Substitutions in a nanobody designed against flagellar protein FliT

The target is the flagellar protein FliT from Nitrosomonadales, or possibly one domain of it. The site is largely helical and combines exposed hydrophobic side chains with several acidic ones.

Target sequence: MESQNLIQEYTALAALMSQMLGAAQQNDWDKVSALEVAYLAKMNQIKVQENTVKLGDALKSQKKVIIQQILADDHAIRSLIHPWMNKLSQLMQPHQSQAMQTKLNNAYRM

Starting nanobody (VHH) sequence: QVQLQESGGGLVQPGGSLRLSCTASESSSSIKLMGWYRQISGKERELVARIFKARGYTDYSDSVKGRFTITRDNTKNTVYLQMNSLKRGDTAVYYCNAIIRVRDQLIAIWGQGTQVTVSS

Predicted starting complex, target first:
């Protein structure tokens, strides 16, 4: 039961990362940040449990699959960040003066 | 109106270090991306380093990777640029930049710039 509880905790962790990926795909980066807080809290809880729980071979294999899914989702989120940063950087044009920068900032996307 | 205030520039010898700071006048929740650009005399402003609000993802120009580190202190709405192993080619005016959300719009704002001079 303690070993199954640990696997259930890893499953909940993977669900949080999957929700983060969904939010990232919708460009809802505030939601990604909020979910990351919950993800890190769950991770810390799992680390405490792992100090007292030994998994048999079947559950170790299950854990490995879950972790592989988490890493895949994390990689997908990270691959969305760089193109989004580049898109945001298109708001910044080469500038000749600070007065011009202020005018562009005020006019942009109006 | 969000404003950016840079500090930390100065004169340093090659191989030296400087730490730049940039503080935003408003809540970090509206700030989506912050970073540092520089303008080397006679050249256009170029990216140095940037940090994304979500996941704290950082990105660096190739010319500064391994020597410069950008970090963020959300409690103070401040980003820092630690510049180590400075070279003469790093001499420039360094500008803080932020992408912020104002109402339903994303806009870019710039600081006034701080001079970094690397000279023996």
């Amino acid at each position: 039961m303690e070993s199954q509880n640990l696997i259930q905790e890893y499953t909940a962790l993977a669900a949080l990362m999957s929700q983060m990926l969904g939010a990232a795909q919708q460009n809802d980066w505030d939601k990604v940040s909020a979910l990351e807080v919950a993800y890190l809290a769950k991770m810390n809880q799992i680390k405490v449990q792992e100090n007292t729980v030994k998994l048999g071979d079947a559950l170790k294999s299950q854990k490995k699959v879950i972790i592989q899914q988490i890493l895949a989702d994390d990689h997908a989120i990270r691959s969305l960040i760089h193109p989004w940063m580049n898109k945001l950087s298109q708001l910044m044009q080469p500038h000749q003066s600070q007065a011009m920068q202020t005018k562009l900032n005020n006019a942009y996307r109006m | 109106q969000v404003q950016l205030q840079e500090s930390g520039g100065g004169l340093v010898q090659p191989g030296g270090s400087l730490r730049l700071s940039c503080t935003a006048s408003e809540s970090s929740s509206s700030i989506k991306l912050m970073g540092w650009y520089r303008q080397i005399s006679g050249k256009e402003r170029e990216l140095v380093a940037r940090i994304f609000k979500a996941r704290g993802y950082t990105d660096y120009s190739d010319s500064v990777k391994g020597r410069f580190t950008i970090t963020r202190d959300n409690t103070k709405n401040t980003v820092y640029l630690q510049m180590n192993s400075l070279k003469r080619g790093d001499t420039a005016v360094y500008y803080c930049n932020a992408i912020i959300r104002v109402r339903d719009q994303l806009i870019a704002i710039w600081g006034q710039g701080t001079q970094v001079t690397v000279s023996s």

Numbering is sequential along each chain and follows no antibody scheme. All structures and outcomes here are computed predictions, not laboratory measurements.

In the starting model, the binder's CDR2 lies against target Trp29, Ile81 and Met85, while CDR3 and nearby framework residues cover target Leu88, Leu91 and Met92. Each trial modifies the current lead, the best design so far, and is compared with it.

Trial 1. Y57G removes a CDR2 ring that rests on target Ile81 and Met85. The binder with Y57G is predicted to match the current lead, which is retained. Gly57 only grazes those residues, suggesting that the ring is dispensable.

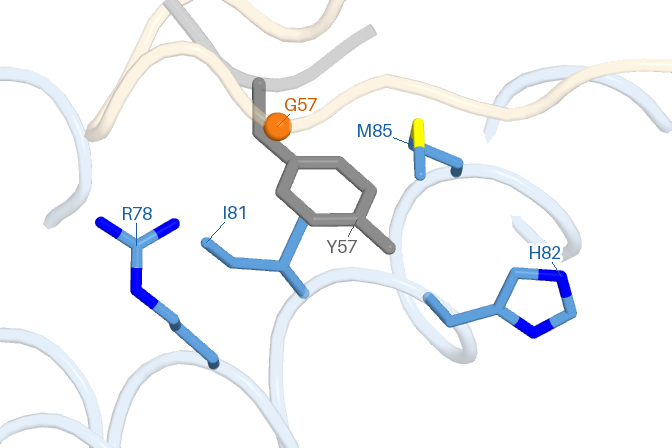
Y57G near target Arg78, Ile81, His82 and Met85, with the old side chain gray, the new residue orange and target residues blue. Dashes in these pictures mark polar contacts in a single prediction; only those that persist from model to model count as bonds in the text.

Trial 2. Q105E adds a negative charge at a CDR3 position with no steady target contact. The computed binding outcome is a wash, and the lead is unchanged. Glu105 merely brushes target Asn105, probably too lightly to matter.

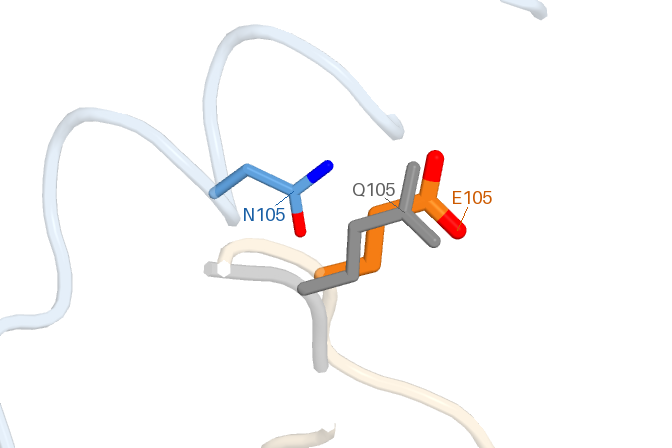
Q105E beside target Asn105, with the old binder laid onto the new pose.

Trial 3. Q105W puts a large aromatic ring at the same unengaged position. It yields a binder expected to grip the target less firmly than the current lead, and is dropped. Trp105 finds no lasting partner, the pose shifts, and binder Leu33 and Tyr57 lose target Met85, which may account for the decline.

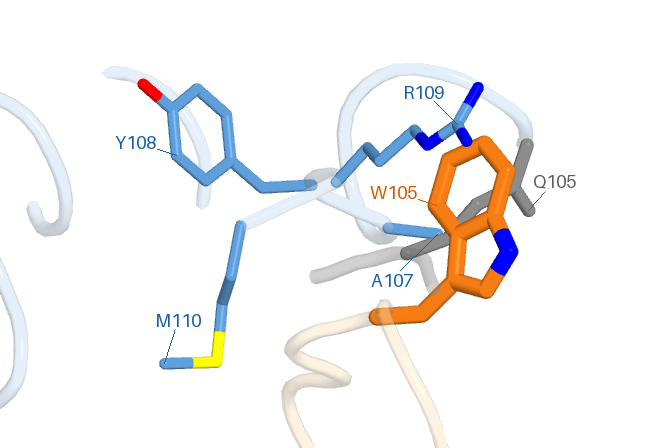
Q105W with target Ala107, Tyr108, Arg109 and Met110.

Trial 4. R55E reverses the charge of a CDR2 arginine that forms salt bridges with target Glu36 and Asp74, lies against Met20, Val32 and Ile81, and sits near Arg78. The substitution severely impairs predicted binding and is rejected. No reliable pose emerges, plausibly because glutamate would repel the two carboxylates that arginine attracts.

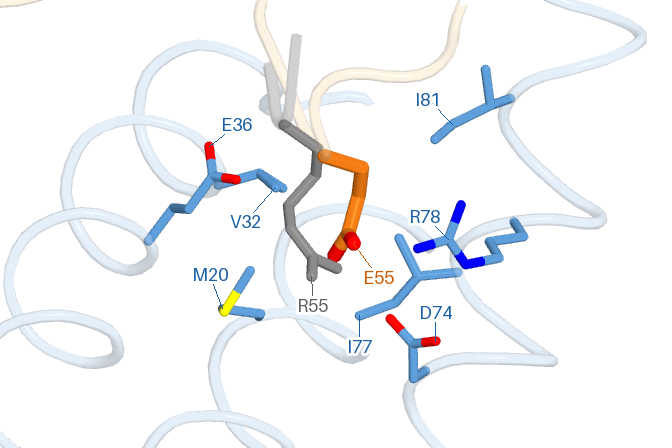
R55E among target residues including Glu36, Asp74, Arg78 and Ile81.

Trial 5. I99L moves the branch point of a CDR3 side chain that touches target Leu88, Leu91 and Met92. On this prediction, I99L would make binding weaker, so Ile99 stays. Leu99 keeps both leucines but loses Met92, and binder Leu33 leaves target Met85. Shape appears to matter here as well as hydrophobicity.

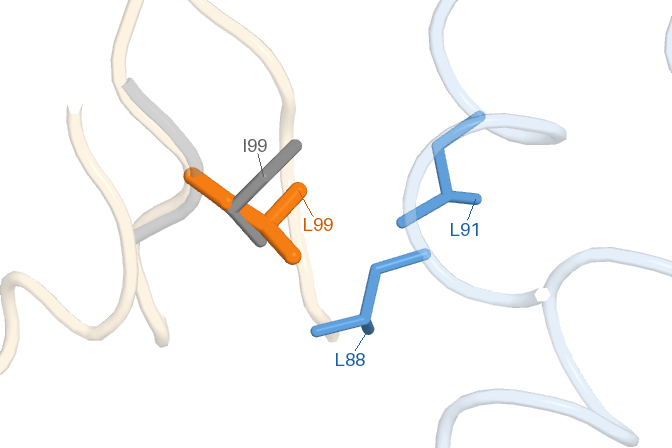
I99L beside target Leu88 and Leu91, with the old binder laid onto the new pose.

Trial 6. N97Q lengthens a CDR3 amide that sits against target Met92. Modelled binding gets worse, and the substitution is discarded. Gln97 only skims target Leu91, and the binder shifts, with its Tyr57 moving from target Met85 to Asp74 and Ile77. The extra methylene may not fit the original arrangement.

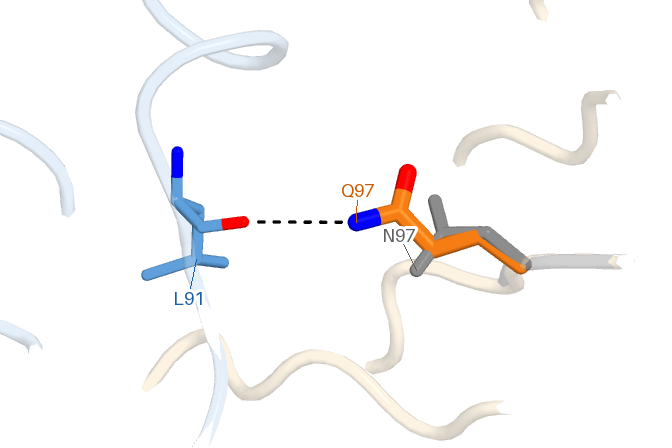
N97Q beside target Leu91, with the old binder laid onto the new pose.

Trial 7. A108F enlarges a CDR3 alanine in contact with target Leu91. The binder with A108F is predicted to underperform the current lead and is set aside. Phe108 reaches target Leu91, Met92 and Gln101, but the pose moves: binder Leu33 loses target Met85 and Leu88, and binder Arg50 loses its hydrogen bond to target Asn86. The ring seems to gain local contacts at the expense of the wider fit.

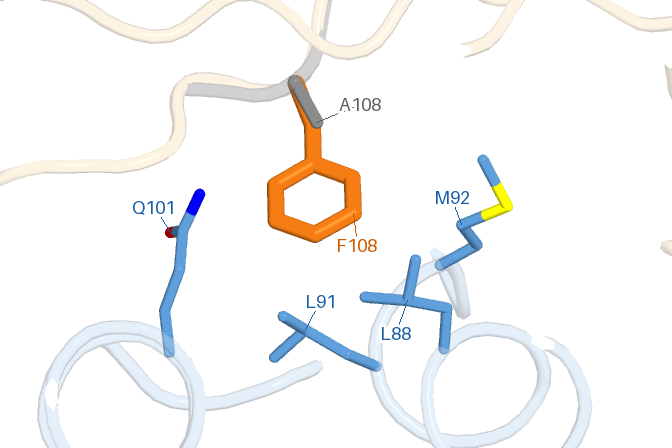
A108F with target Leu88, Leu91, Met92 and Gln101, with the old binder laid onto the new pose.

Trial 8. I107L alters a CDR3 residue in marginal contact with target Leu91. Against the current lead, the predicted result is neither gain nor loss, and Ile107 is kept. Leu107 has no persistent contact, consistent with a peripheral position.

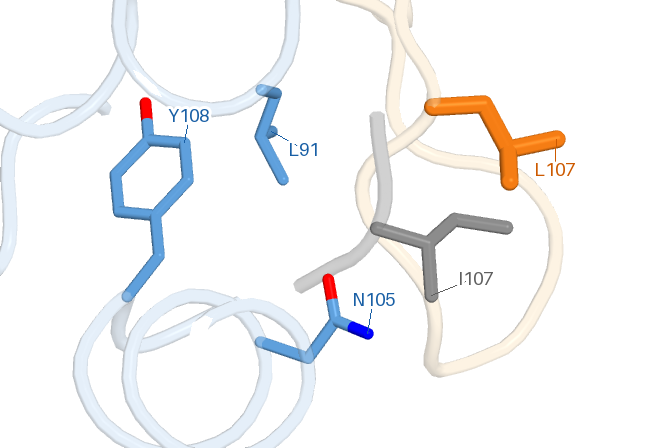
I107L with target Leu91, Asn105 and Tyr108.

Trial 9. Q105F/I109P changes two CDR3 residues, neither in steady contact with the target. The pair yields a binder with a looser predicted grip and is not adopted. Phe105 grazes target Asn105, Pro109 stays unengaged, and binder Leu33 loses target Met85. Either the ring or the proline's backbone restriction could be responsible.

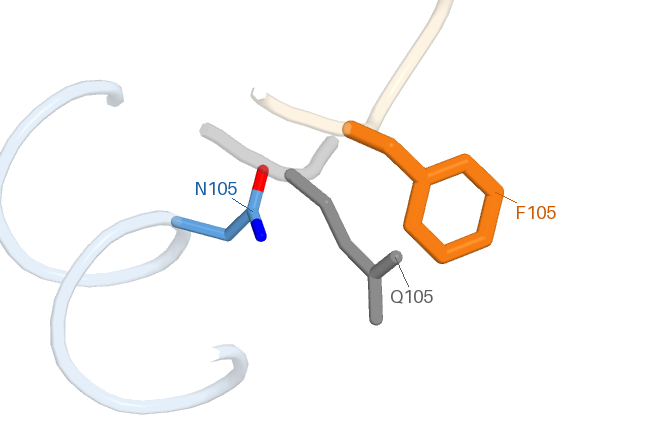
Q105F beside target Asn105, with the old binder laid onto the new pose.

Trial 10. R50N/A108F shortens a CDR2 arginine that lies on target Met85 and hydrogen-bonds to its backbone, Asn86 and Ser89, and again enlarges the alanine facing target Leu91. The pair greatly impairs computed binding and is rejected. The binder cannot be placed with confidence. A108F alone is less damaging, which suggests that losing the Arg50 hydrogen bonds adds to the harm.

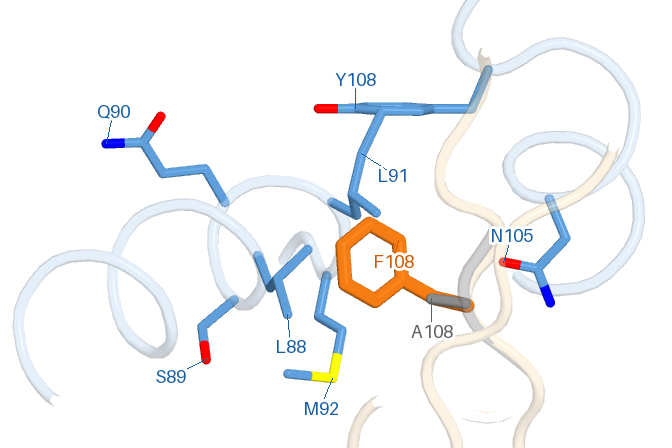
A108F near target Leu88, Leu91 and Met92, with the variant laid onto the earlier design's pose.

Trial 11. Y57W enlarges the ring lying on target Ile81 and Met85. On this prediction, binding would be far weaker, so the lead stands. No dependable pose is found. Since glycine is tolerated here, excess bulk is a likely cause.

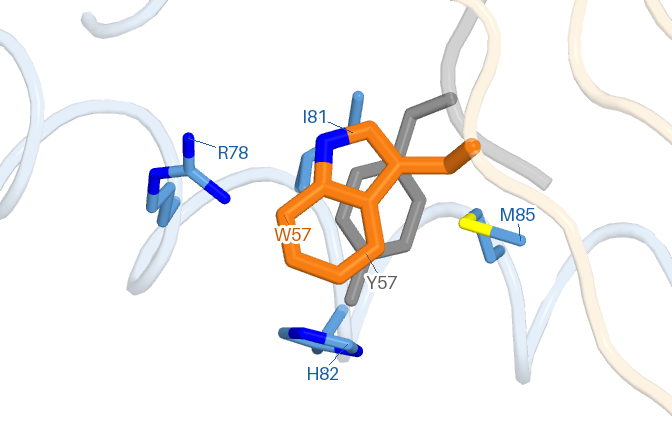
Y57W with target Arg78, Ile81, His82 and Met85.

Trial 12. Y57L/I99W replaces that same tyrosine together with the isoleucine touching target Leu88, Leu91 and Met92. Predicted binding gets much worse, and neither substitution is kept. The pose is uncertain. Tryptophan may overcrowd a position already sensitive to leucine, but the two effects cannot be separated.

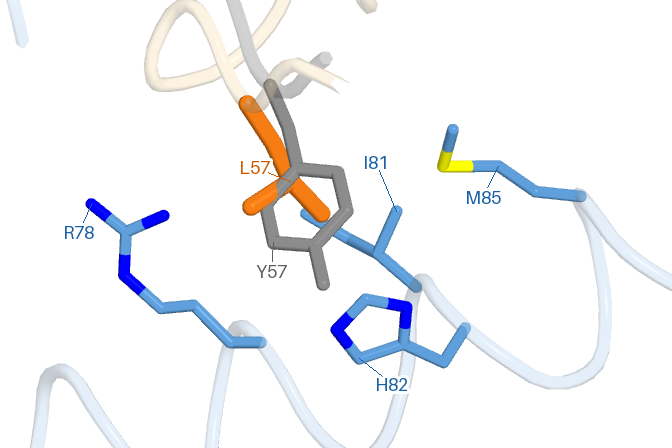
Y57L with target Arg78, Ile81, His82 and Met85.

Trial 13. K32D reverses the charge of a CDR1 lysine that forms a salt bridge with target Asp30. The binder with K32D is predicted to outbind the current lead and replaces it. Asp32 hydrogen-bonds to and rests against Tyr108 in a target loop. This attachment apparently outweighs the loss of both the salt bridge and the bond from binder Arg50 to the target Met85 backbone.

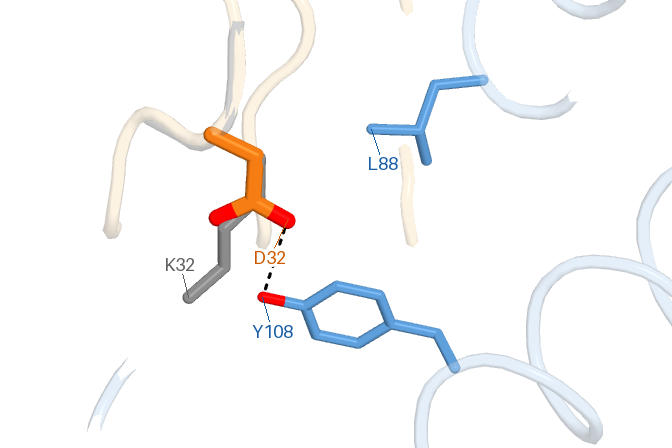
K32D with target Leu88 and Tyr108, with the old binder laid onto the new pose.

Trial 14. K53R/Q105E changes a CDR2 lysine that now touches target Trp29 and pairs with Asp30, and a glutamine that brushes target Gln101 and Asn105. The computed binding outcome is a gain, and both substitutions are carried forward. Arg53 keeps the lysine's contacts and adds hydrogen bonds to target Ser33 and Tyr108, while Glu105 remains marginal. The guanidinium group's additional donors offer a plausible explanation, although K53R is not tested alone.

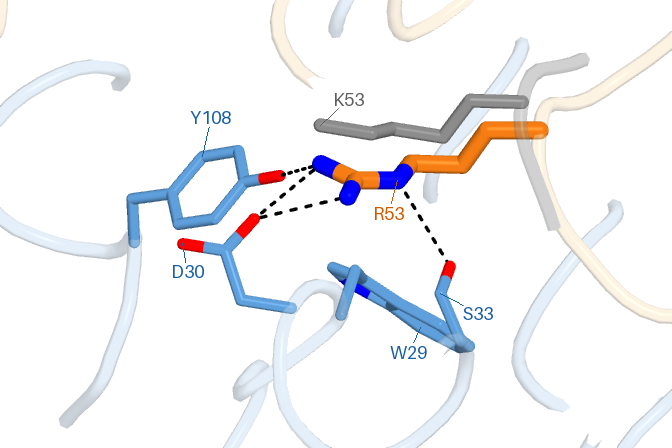
K53R with target Trp29, Asp30, Ser33 and Tyr108.

Trial 15. R53L puts a hydrophobic side chain in place of the arginine engaging target Trp29, Asp30, Ser33 and Tyr108. It yields a binder expected to hold the target less firmly, so Arg53 stays. Leu53 makes no stable contact, and binder Asp32 loses its hydrogen bond to target Tyr108. Leucine presumably lacks the reach and polarity this position needs.

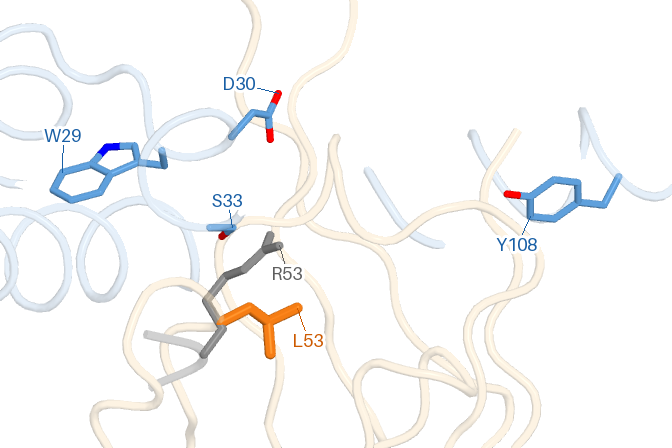
R53L with target Trp29, Asp30, Ser33 and Tyr108.

Trial 16. Y57V shrinks a tyrosine that now contacts target Arg78, Ile81, His82 and Met85 and hydrogen-bonds to His82. The substitution improves predicted binding and joins the current lead. Val57 touches the same residues without the hydrogen bond, and binder Leu33 regains target Leu88. A compact side chain may preserve packing that glycine gives up while letting the binder settle better than a ring does.

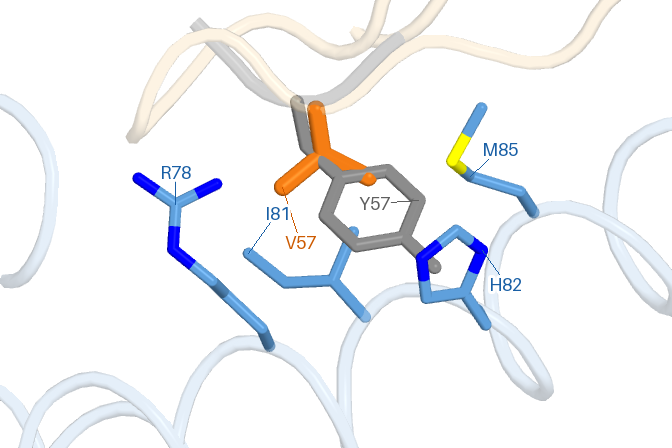
Y57V with target Arg78, Ile81, His82 and Met85.

Trial 17. F52L removes a CDR2 ring nestled among target Trp29, Ile81, Trp84 and Met85. Modelled binding gets far worse, and Phe52 is retained. Leu52 keeps the other partners but loses Trp29. Binder Arg53 also leaves that tryptophan, and both it and binder Asp32 lose contacts with target Tyr108. The ring probably supports this whole cluster.

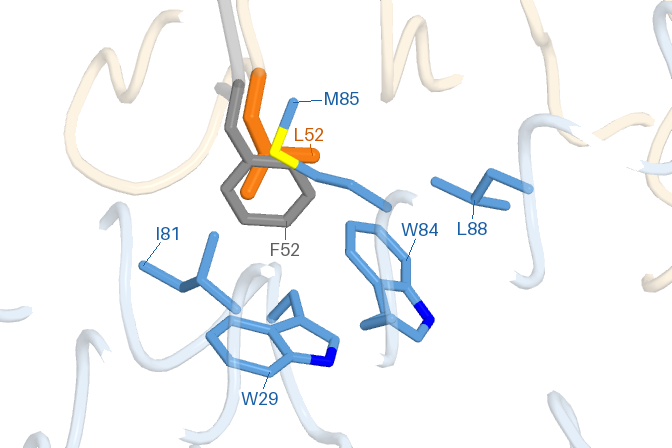
F52L with target Trp29, Ile81, Trp84, Met85 and Leu88.

The best design overall carries K32D/K53R/Y57V/Q105E. It is predicted to bind far better than the starting nanobody, and its interface is modelled with confidence.

Final sequence: QVQLQESGGGLVQPGGSLRLSCTASESSSSIDLMGWYRQISGKERELVARIFRARGVTDYSDSVKGRFTITRDNTKNTVYLQMNSLKRGDTAVYYCNAIIRVRDELIAIWGQGTQVTVSS

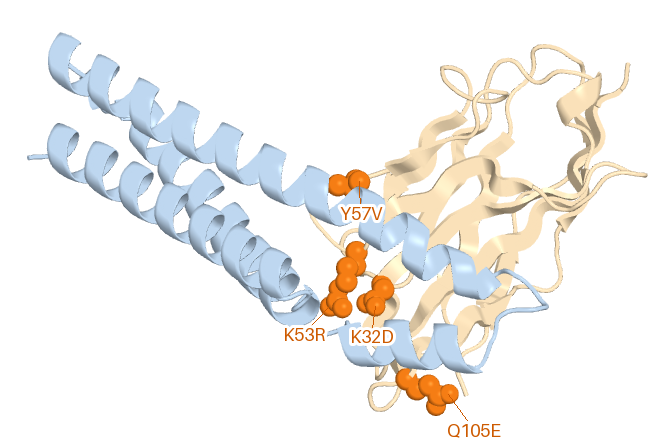
The final complex, with the target pale blue, the binder pale orange and side chains that differ from the start as orange spheres.

The predictions favor an interface centered on the binder's CDR2. They call for an aromatic Phe52 against target Trp29 and Trp84, and a compact hydrophobic residue such as Val57 over target Ile81 and Met85. Arginines suit the polar surroundings: Arg55 for target Glu36 and Asp74, Arg53 for target Asp30, Ser33 and Tyr108, and probably Arg50 for target Asn86 and Ser89. In CDR1, they favor Asp32 as a hydrogen-bond partner for target Tyr108, with binder Leu33 seated on target Met85 and Leu88.

Against target Leu91 and Met92, the predictions favor the close fit of binder Asn97, Ile99 and Ala108, whereas binder positions 105 and 107 tolerate conservative changes. The binder changes to avoid are a negative charge at 55, leucine at 52, 53 or 99, tryptophan at 57 or 105, and added bulk at 97 or 108.